The target is a PqqD family protein from Brevundimonas.

Target sequence: MGHQRFQDEDQIVAARGLLTTRVDGEVMAMSIDRGACYGLDPIGSRIWELLETPITVGDLVARLTREYEVDAAVCRTDVCALLSSMESEGMILRV

Starting antibody Fv, numbered sequentially along each chain: VH: QVQLVQSGAEVKKPGSSVKVSCKASGGTSTRYAIHWVRQAPGQGLEWMGEIDMYDGRTDYNQRFKGRVTITADESTSTAYMELSSLRSEDTAVYYCARDKFLSFSLALLIWGQGTLVTVSS VL: DIVMTQTPLSLSVTPGQPASISCRSSQSLKRLIGPSALHWYLQKPGQSPQLLIYEVSNRFSGVPDRFSGSGSGTDFTLKISRVEAEDVGVYYCMQVRFLPLTFGQGTKLEIK

Backbone model:
């Protein structure tokens, strides 16, 4: 379902032109073009940091799996759902 | 605004096939999937499958055992659901729905008007 | 498959009174990131379903604040603080964590 939208080889990066800030250590991102504001929880904020430079979906999942010591399949499913949401809102790009 | 318009009602004989269309119009150019959900008379909602409108990947509910085929024509923004080997139990309203990922998960946000398929001998 | 069980299946409420609908999943819908993958839909008579609450507790745009959702993991609740005539229809919970996507059986809300 959510992970079907991305393959491990897909390379992604945070889009340009977003305003970001931190509130209590969590990232808040605003799209000037869309007039939307997005709040990220701690793990979502970590993902955002990793997306500041291009990274493949496979590498992103592998890194988070190690950092949080979670099942890789669960991690992939949940990460890909967030990436799909970010893409639909113009927060990330495929490169 | 995004709208999904489905093809009209159909009456079919057992053993035949039906192909229902779902045309998307309006809205942004963001990537999305079209899902198919059916509802037998007086019954609940049953997810049948989905197709990603940009790369053509599908996922199916295995309850249909390969009787369902979902296809898309990206150039016309139209998805199709074909259900074969029809039985009387397949009498239902068939909905298409466009997903959108809201914050952390997908939701079926925009729904077509539904297509009644009646299977009778 | 994840089984979603709603209770009650039918509910008859006097206008202005509260209503509560329970939804239980056969497996946890918790995720590594974000709220549990559970949505609520309303299907009004003769209409297609419409999104009401997403990700347990977030009201979708245009949904009145008398609707609220709560829960986590396997147990979820939709509440209507004061039922109005326009709230008539069938309420469905839906899980979107696992394929196939599954709905609860529906709870029909009627006005006394």
């Amino acid at each position: 379902m959510g992970h079907q939208r991305f393959q491990d080889e897909d390379q992604i990066v945070a889009a340009r032109g977003l305003l970001t800030t931190r509130v209590d250590g969590e990232v808040m991102a605003m799209s000037i073009d869309r007039g939307a504001c997005y709040g990220l929880d701690p793990i979502g904020s970590r993902i955002w940091e990793l997306l500041e430079t291009p990274i493949t979906v496979g590498d992103l999942v592998a890194r988070l799996t190690r950092e949080y010591e979670v099942d890789a399949a669960v991690c992939r499913t949940d990460v890909c759902a967030l990436l799909s949401s970010m893409e639909s809102e113009g927060m990330i790009l495929r490169v | 605004q995004v709208q999904l318009v489905q093809s009209g009602a159909e009456v079919k004989k057992p053993g035949s096939s039906v192909k229902v269309s779902c045309k998307a119009s309006g809205g942004t150019s963001t990537r999305y999937a079209i899902h198919w959900v059916r509802q037998a008379p007086g019954q609940g909602l049953e997810w049948m499958g989905e197709i990603d409108m940009y790369d053509g990947r599908t996922d199916y509910n295995q309850r249909f055992k390969g009787r369902v085929t979902i296809t898309a024509d990206e150039s016309t923004s139209t998805a199709y659901m074909e259900l074969s080997s029809l039985r009387s139990e397949d009498t239902a309203v068939y909905y298409c729905a466009r997903d959108k990922f809201l914050s952390f998960s997908l939701a079926l946000l925009i729904w077509g008007q539904g297509t009644l398929v009646t299977v009778s001998s | 498959d994840i089984v979603m069980t709603q209770t009650p299946l039918s509910l008859s409420v006097t206008p202005g009174q509260p209503a509560s609908i329970s939804c239980r999943s056969s497996q946890s819908l918790k995720r590594l990131i974000g709220p549990s993958a559970l949505h609520w839909y309303l299907q009004k008579p003769g209409q297609s379903p419409q999104l009401l609450i997403y990700e347990v507790s977030n009201r979708f745009s245009g949904v009145p604040d008398r609707f609220s959702g709560s829960g986590s993991g396997t147990d979820f609740t939709l509440k209507i603080s004061r039922v109005e005539a326009e709230d008539v229809g069938v309420y469905y919970c839906m899980q979107v964590r696992f394929l196939p996507l599954t709905f609860g059986q529906g709870t029909k809300l009627e006005i006394k």

All structures and outcomes here are computed predictions rather than measurements.

## Mutant 1: CDR-H3 and L3

Heavy-chain F101N with light-chain L99F is a predicted setback. In the starting design, our first incumbent, heavy-chain F101 lies against target G2, R5, A81, S84 and S85, and light-chain L99 against target M1. The mutant has no reliable pose. Asparagine probably cannot cover the surface the ring did, though either mutation could be responsible.

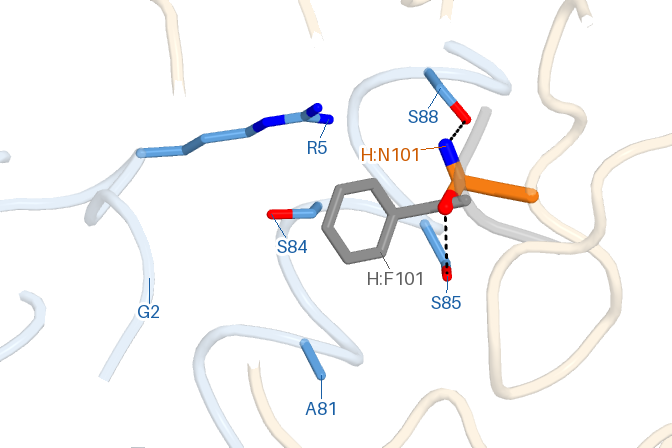
Heavy-chain F101N, with the old side chain gray, the new one orange, and target G2, R5, A81, S84, S85 and S88 blue. Here and below, any dashes link polar atoms that lie close in one sampled model; the text follows the consensus of the predictions, so the two can differ.

## Mutant 2: CDR-H2 and H3

Heavy-chain E50S, T58K, D59G and S103N yield a binder predicted to be looser. Heavy-chain E50 and D59 only graze the target's N-terminus, T58 has no stable partner, and S103 hydrogen-bonds through its backbone to target S85. The new pose is uncertain, but removing acids and adding lysine may make this loop less hospitable to target R5.

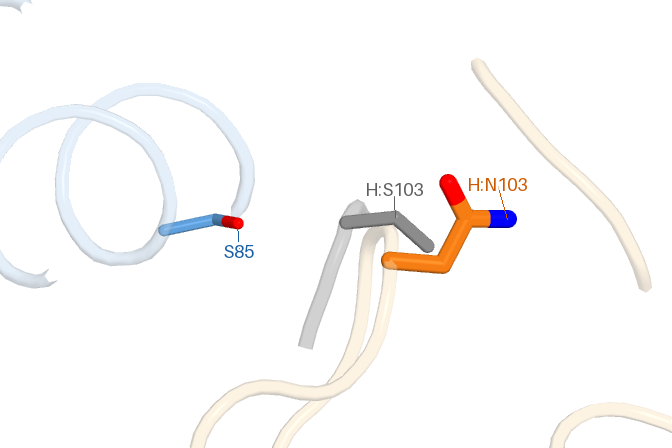
Heavy-chain S103N beside target S85.

## Mutant 3: across the heavy-chain loops

For heavy-chain Y32F, R57L, D99P and S103I, the computed call is far worse. In the incumbent, heavy-chain D99 forms a salt bridge with target R5, and heavy-chain R57 bonds to the backbone of target Q4. Neither replacement side chain can do the same, and proline may also distort CDR-H3. Without a dependable pose, these remain suspicions.

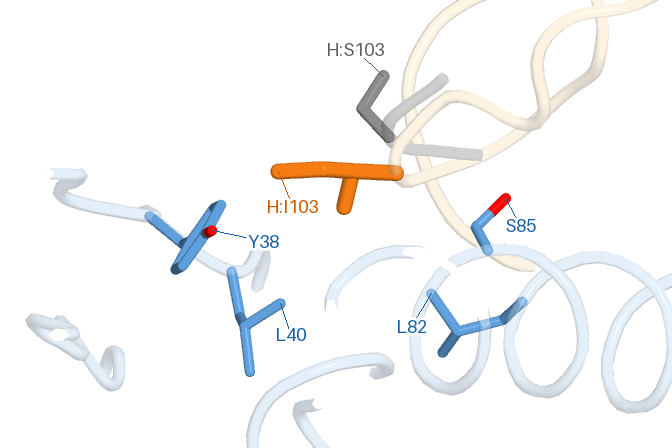
Heavy-chain S103I with target Y38, L40, L82 and S85.

## Mutant 4: CDR-H2 charges and L3

With heavy-chain E50R, R57I and D59A plus light-chain V96T, predicted recognition is far poorer than the incumbent's. The old residues all sit by the target's N-terminus, though only heavy-chain R57 engages it firmly, at target Q4. The mutant cannot be placed with confidence. Reversing a negative charge near target R5 is one plausible cost.

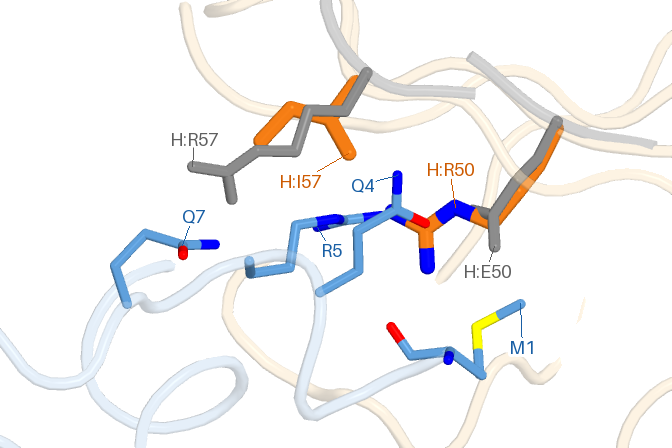
Heavy-chain R57I and E50R overlaid on the earlier pose, with target M1, Q4, R5 and Q7.

## Mutant 5: CDR-H3 and L1

With heavy-chain S103N and light-chain I33T, predicted binding improves, and both mutations are carried forward. Heavy-chain 103 keeps its backbone bond to target S85, so the more visible change is in CDR-L1. Light-chain I33 sat among target I43, I47, V79 and L82; threonine instead rests on target I43 and G44 and hydrogen-bonds to D41 and the G44 backbone.

A small side chain with both methyl and hydroxyl seems to suit this junction of acidic loop and hydrophobic helix, although its effect is not isolated. Elsewhere, heavy-chain F104 picks up target L40, while contacts with target G2 and C75 are shed.

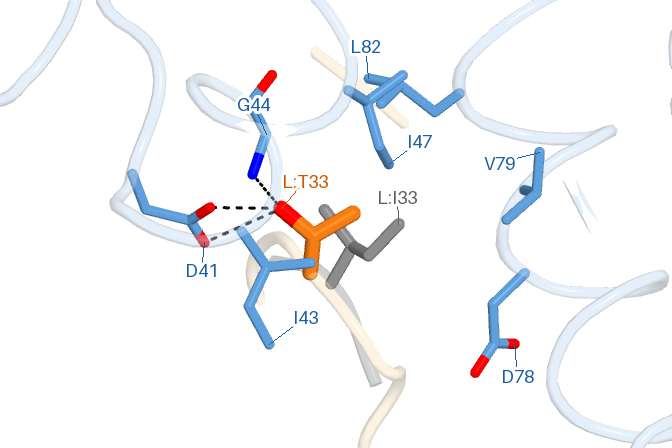
Light-chain I33T with target D41, I43, G44, I47, V79 and L82.

## Mutant 6: aromatics in CDR-H2 and L3

Heavy-chain E50W with light-chain R97Y is a large predicted setback. In the new incumbent, heavy-chain E50 bonds to the backbone of target M1, and light-chain R97 pairs with target D78. No convincing pose emerges. Tyrosine cannot make that salt bridge, and tryptophan may crowd the target's N-terminus.

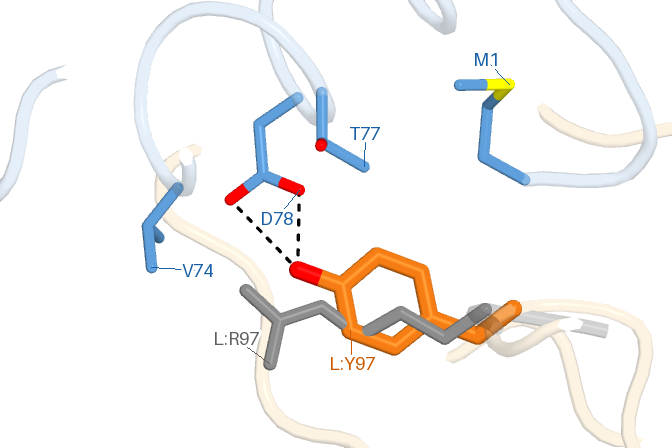
Light-chain R97Y with target M1, V74, T77 and D78.

## Mutant 7: heavy-chain 57 and 59

Heavy-chain R57N and D59F yield a binder predicted to be about equivalent to the incumbent, which stays. The old residues hydrogen-bond to target M1 and Q4. Afterwards, heavy-chain N57 has no consistent partner and F59 merely brushes target G2. These bonds disappear at little apparent cost, suggesting they contribute little.

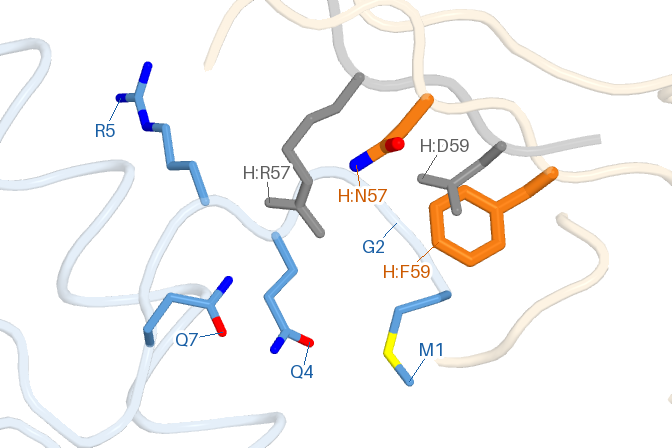
Heavy-chain D59F and R57N with target M1, G2, Q4, R5 and Q7.

## Mutant 8: CDR-H2, H3 and L3

For heavy-chain E50D and N103I with light-chain R97K and L99I, the prediction is worse. Heavy-chain I103 keeps the backbone bond to target S85 and adds packing against target Y38, light-chain I99 still meets target M1, and heavy-chain K100 gains a salt bridge with target E89.

However, heavy-chain D50 lets go of target M1, and light-chain K97 of target D78. These losses may outweigh the gains: conserving charge does not conserve reach or bonding geometry.

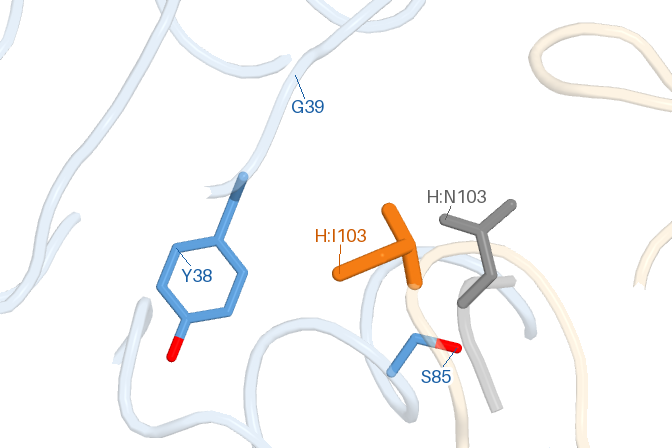
Heavy-chain N103I with target Y38, G39 and S85.

## Mutant 9: polar positions in both chains

With heavy-chain E50R and N103S plus light-chain T33Q and R97K, modelled recognition is far poorer. The incumbent uses these positions to bond to target M1, S85, D41 and D78 respectively, and the mutant's pose is unresolved. Glutamine may be too long for the threonine's niche, but heavy-chain E50R and light-chain R97K each appeared in an earlier setback, so the cause is ambiguous.

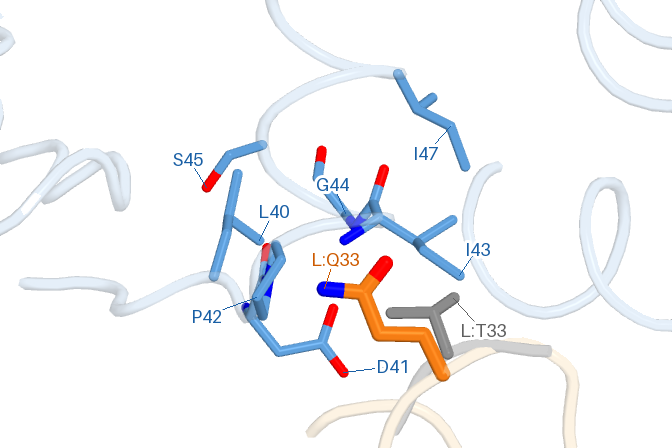
Light-chain T33Q overlaid on the earlier pose, with target L40 through S45 and I47.

## Mutant 10: heavy-chain 53, 57 and 99, light-chain 98

With heavy-chain M53I, R57G and D99E plus light-chain F98Y, predicted binding improves, making this the incumbent. Of these positions, only heavy-chain 57 was steadily engaged, and glycine gives up its hold on target Q4. Meanwhile, heavy-chain D55 and D59 gain hydrogen bonds to target H3. Removing arginine may let the target's N-terminus settle differently. The other replacements make no lasting contacts, leaving their roles unexplained.

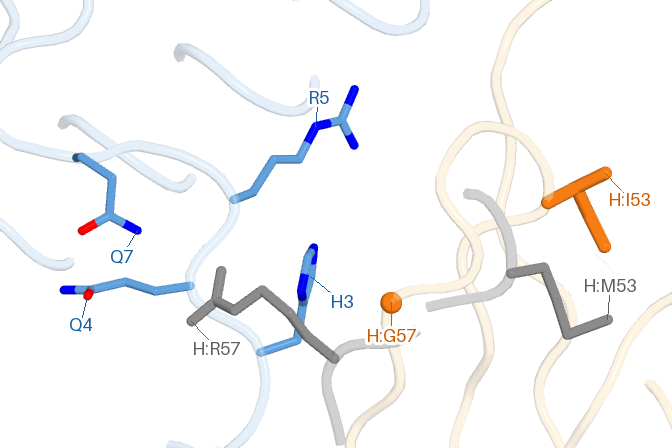
Heavy-chain R57G and M53I with target H3, Q4, R5 and Q7.

## Mutant 11: CDR-H1, H2 and H3

Heavy-chain T30Y, D52I, G57H and E99M amount to a large predicted setback. The old residues touch the target lightly at most, and the new pose is unreliable, so contacts do not explain it. Added bulk could disturb the loops, or losing acids could reduce attraction to target R5.

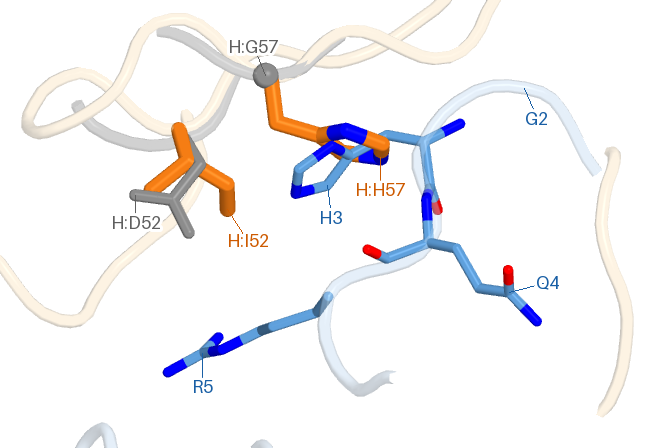
Heavy-chain D52I and G57H overlaid on the earlier pose, with target G2, H3, Q4 and R5.

## Mutant 12: heavy-chain 59 and 104

Heavy-chain D59N and F104S yield a binder expected to be looser. Heavy-chain F104 nestles among target Y38, L40, L82, S85, M86 and M91, whereas serine only skims the helix at target A81, L82 and S85. Vacating this largely hydrophobic patch is the likely cost, although heavy-chain N59 also loses the bonds to the backbone of target G2 and H3.

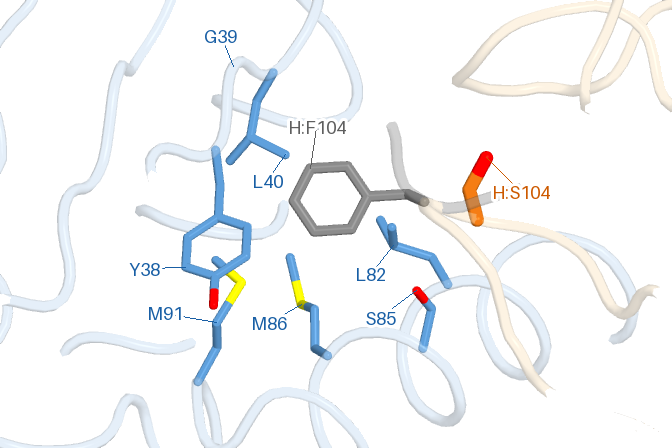
Heavy-chain F104S with target Y38, L40, L82, S85, M86 and M91.

## Mutant 13: CDR-H1, H2, L2 and L3

For heavy-chain A33L and D55R with light-chain N58K and L99F, the computed call is better, and all are carried forward. Heavy-chain R55 trades a bond to target H3 for a salt bridge with target E87, and lies against target R94 despite their like charges. Heavy-chain L33 reaches target R5, as alanine did not. That arginine now pairs with heavy-chain E50 and E99 and no longer sits beside heavy-chain R31.

Light-chain 99 shifts from target M1 to H3, light-chain Y98 gains target T77, and light-chain K58 stays out of contact. Better charge pairing plausibly explains the gain, but no single mutation can claim it.

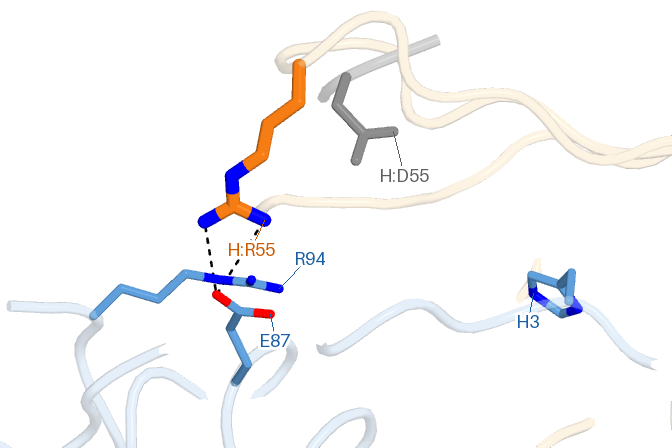
Heavy-chain D55R with target H3, E87 and R94.

## Mutant 14: CDR-H1, H2 and L1

With heavy-chain L33R and D59Y plus light-chain R31I and L32R, predicted recognition is far poorer. In the incumbent, light-chain L32 fits against target I43, C75 and D78, light-chain R31 leans on target D78, and heavy-chain D59 bonds to target H3. No trustworthy pose results. Judging from the old one, light-chain R32 would put charge in a partly hydrophobic site, and heavy-chain R33 would confront target R5.

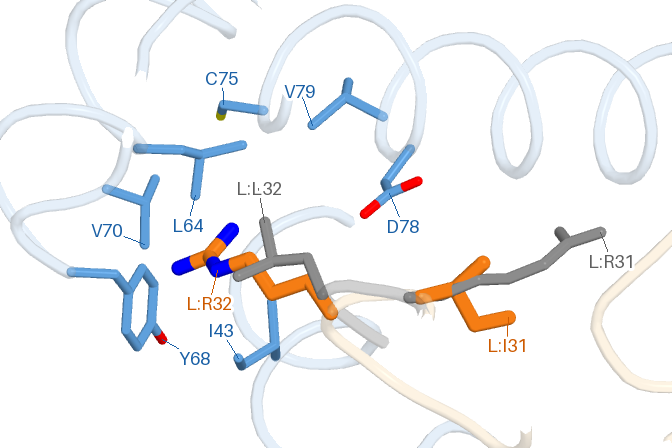
Light-chain L32R and R31I overlaid on the earlier pose, with target I43, V70, C75, D78 and V79.

## Mutant 15: heavy-chain 55 and light-chain 33

With heavy-chain R55Y and light-chain T33I, predicted binding deteriorates sharply. The tyrosine loses the salt bridge to target E87. The isoleucine regains target I47 and L82 but forfeits the hydrogen bond to target D41, and heavy-chain F101 and F104 lose some packing. Extra hydrophobic contact in CDR-L1 apparently does not repay these losses, though the mutations' effects cannot be separated.

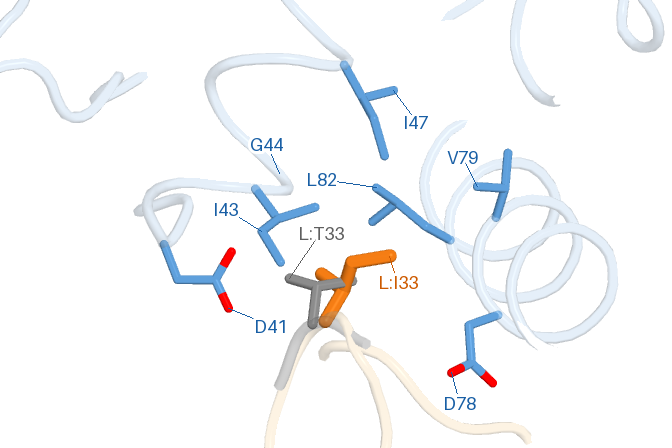
Light-chain T33I with target D41, I43, G44, I47, V79 and L82.

## What this target wants

The best design is mutant 13, which also carries the mutations of mutants 5 and 10. It is predicted to bind far better than the start, with a confidently modelled interface.

Final sequence: VH: QVQLVQSGAEVKKPGSSVKVSCKASGGTSTRYLIHWVRQAPGQGLEWMGEIDIYRGGTDYNQRFKGRVTITADESTSTAYMELSSLRSEDTAVYYCAREKFLNFSLALLIWGQGTLVTVSS VL: DIVMTQTPLSLSVTPGQPASISCRSSQSLKRLTGPSALHWYLQKPGQSPQLLIYEVSKRFSGVPDRFSGSGSGTDFTLKISRVEAEDVGVYYCMQVRYFPLTFGQGTKLEIK

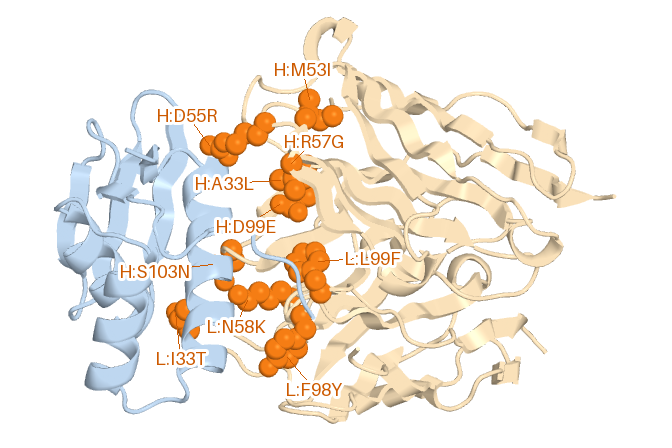
The final complex, with the target pale blue, the binder pale orange, and side chains that differ from the start as orange spheres.

The predictions favor aromatic side chains at heavy-chain 101, along target S84, S85 and S88, and at heavy-chain 104, in the patch around target Y38, L40, L82 and M91. In CDR-L1 they favor leucine at light-chain 32, against target I43 and C75, followed by a small hydrogen-bonding threonine that joins the light-chain G34 backbone in holding target D41.

Around this packing, they favor complementary charges: arginine at light-chain 97 for target D78, arginines at heavy-chain 31 and 55 for target E87, and glutamates at heavy-chain 50 and 99 for target R5, with heavy-chain L33 alongside. Contacts with the target's first few residues shift between designs, and those to Q4 look dispensable.

They disfavor small polar replacements for the CDR-H3 phenylalanines, positive charge facing target R5 or at light-chain 32, and replacing light-chain R97, even with lysine. Because every mutant combines mutations, each of these preferences is an inference from grouped changes.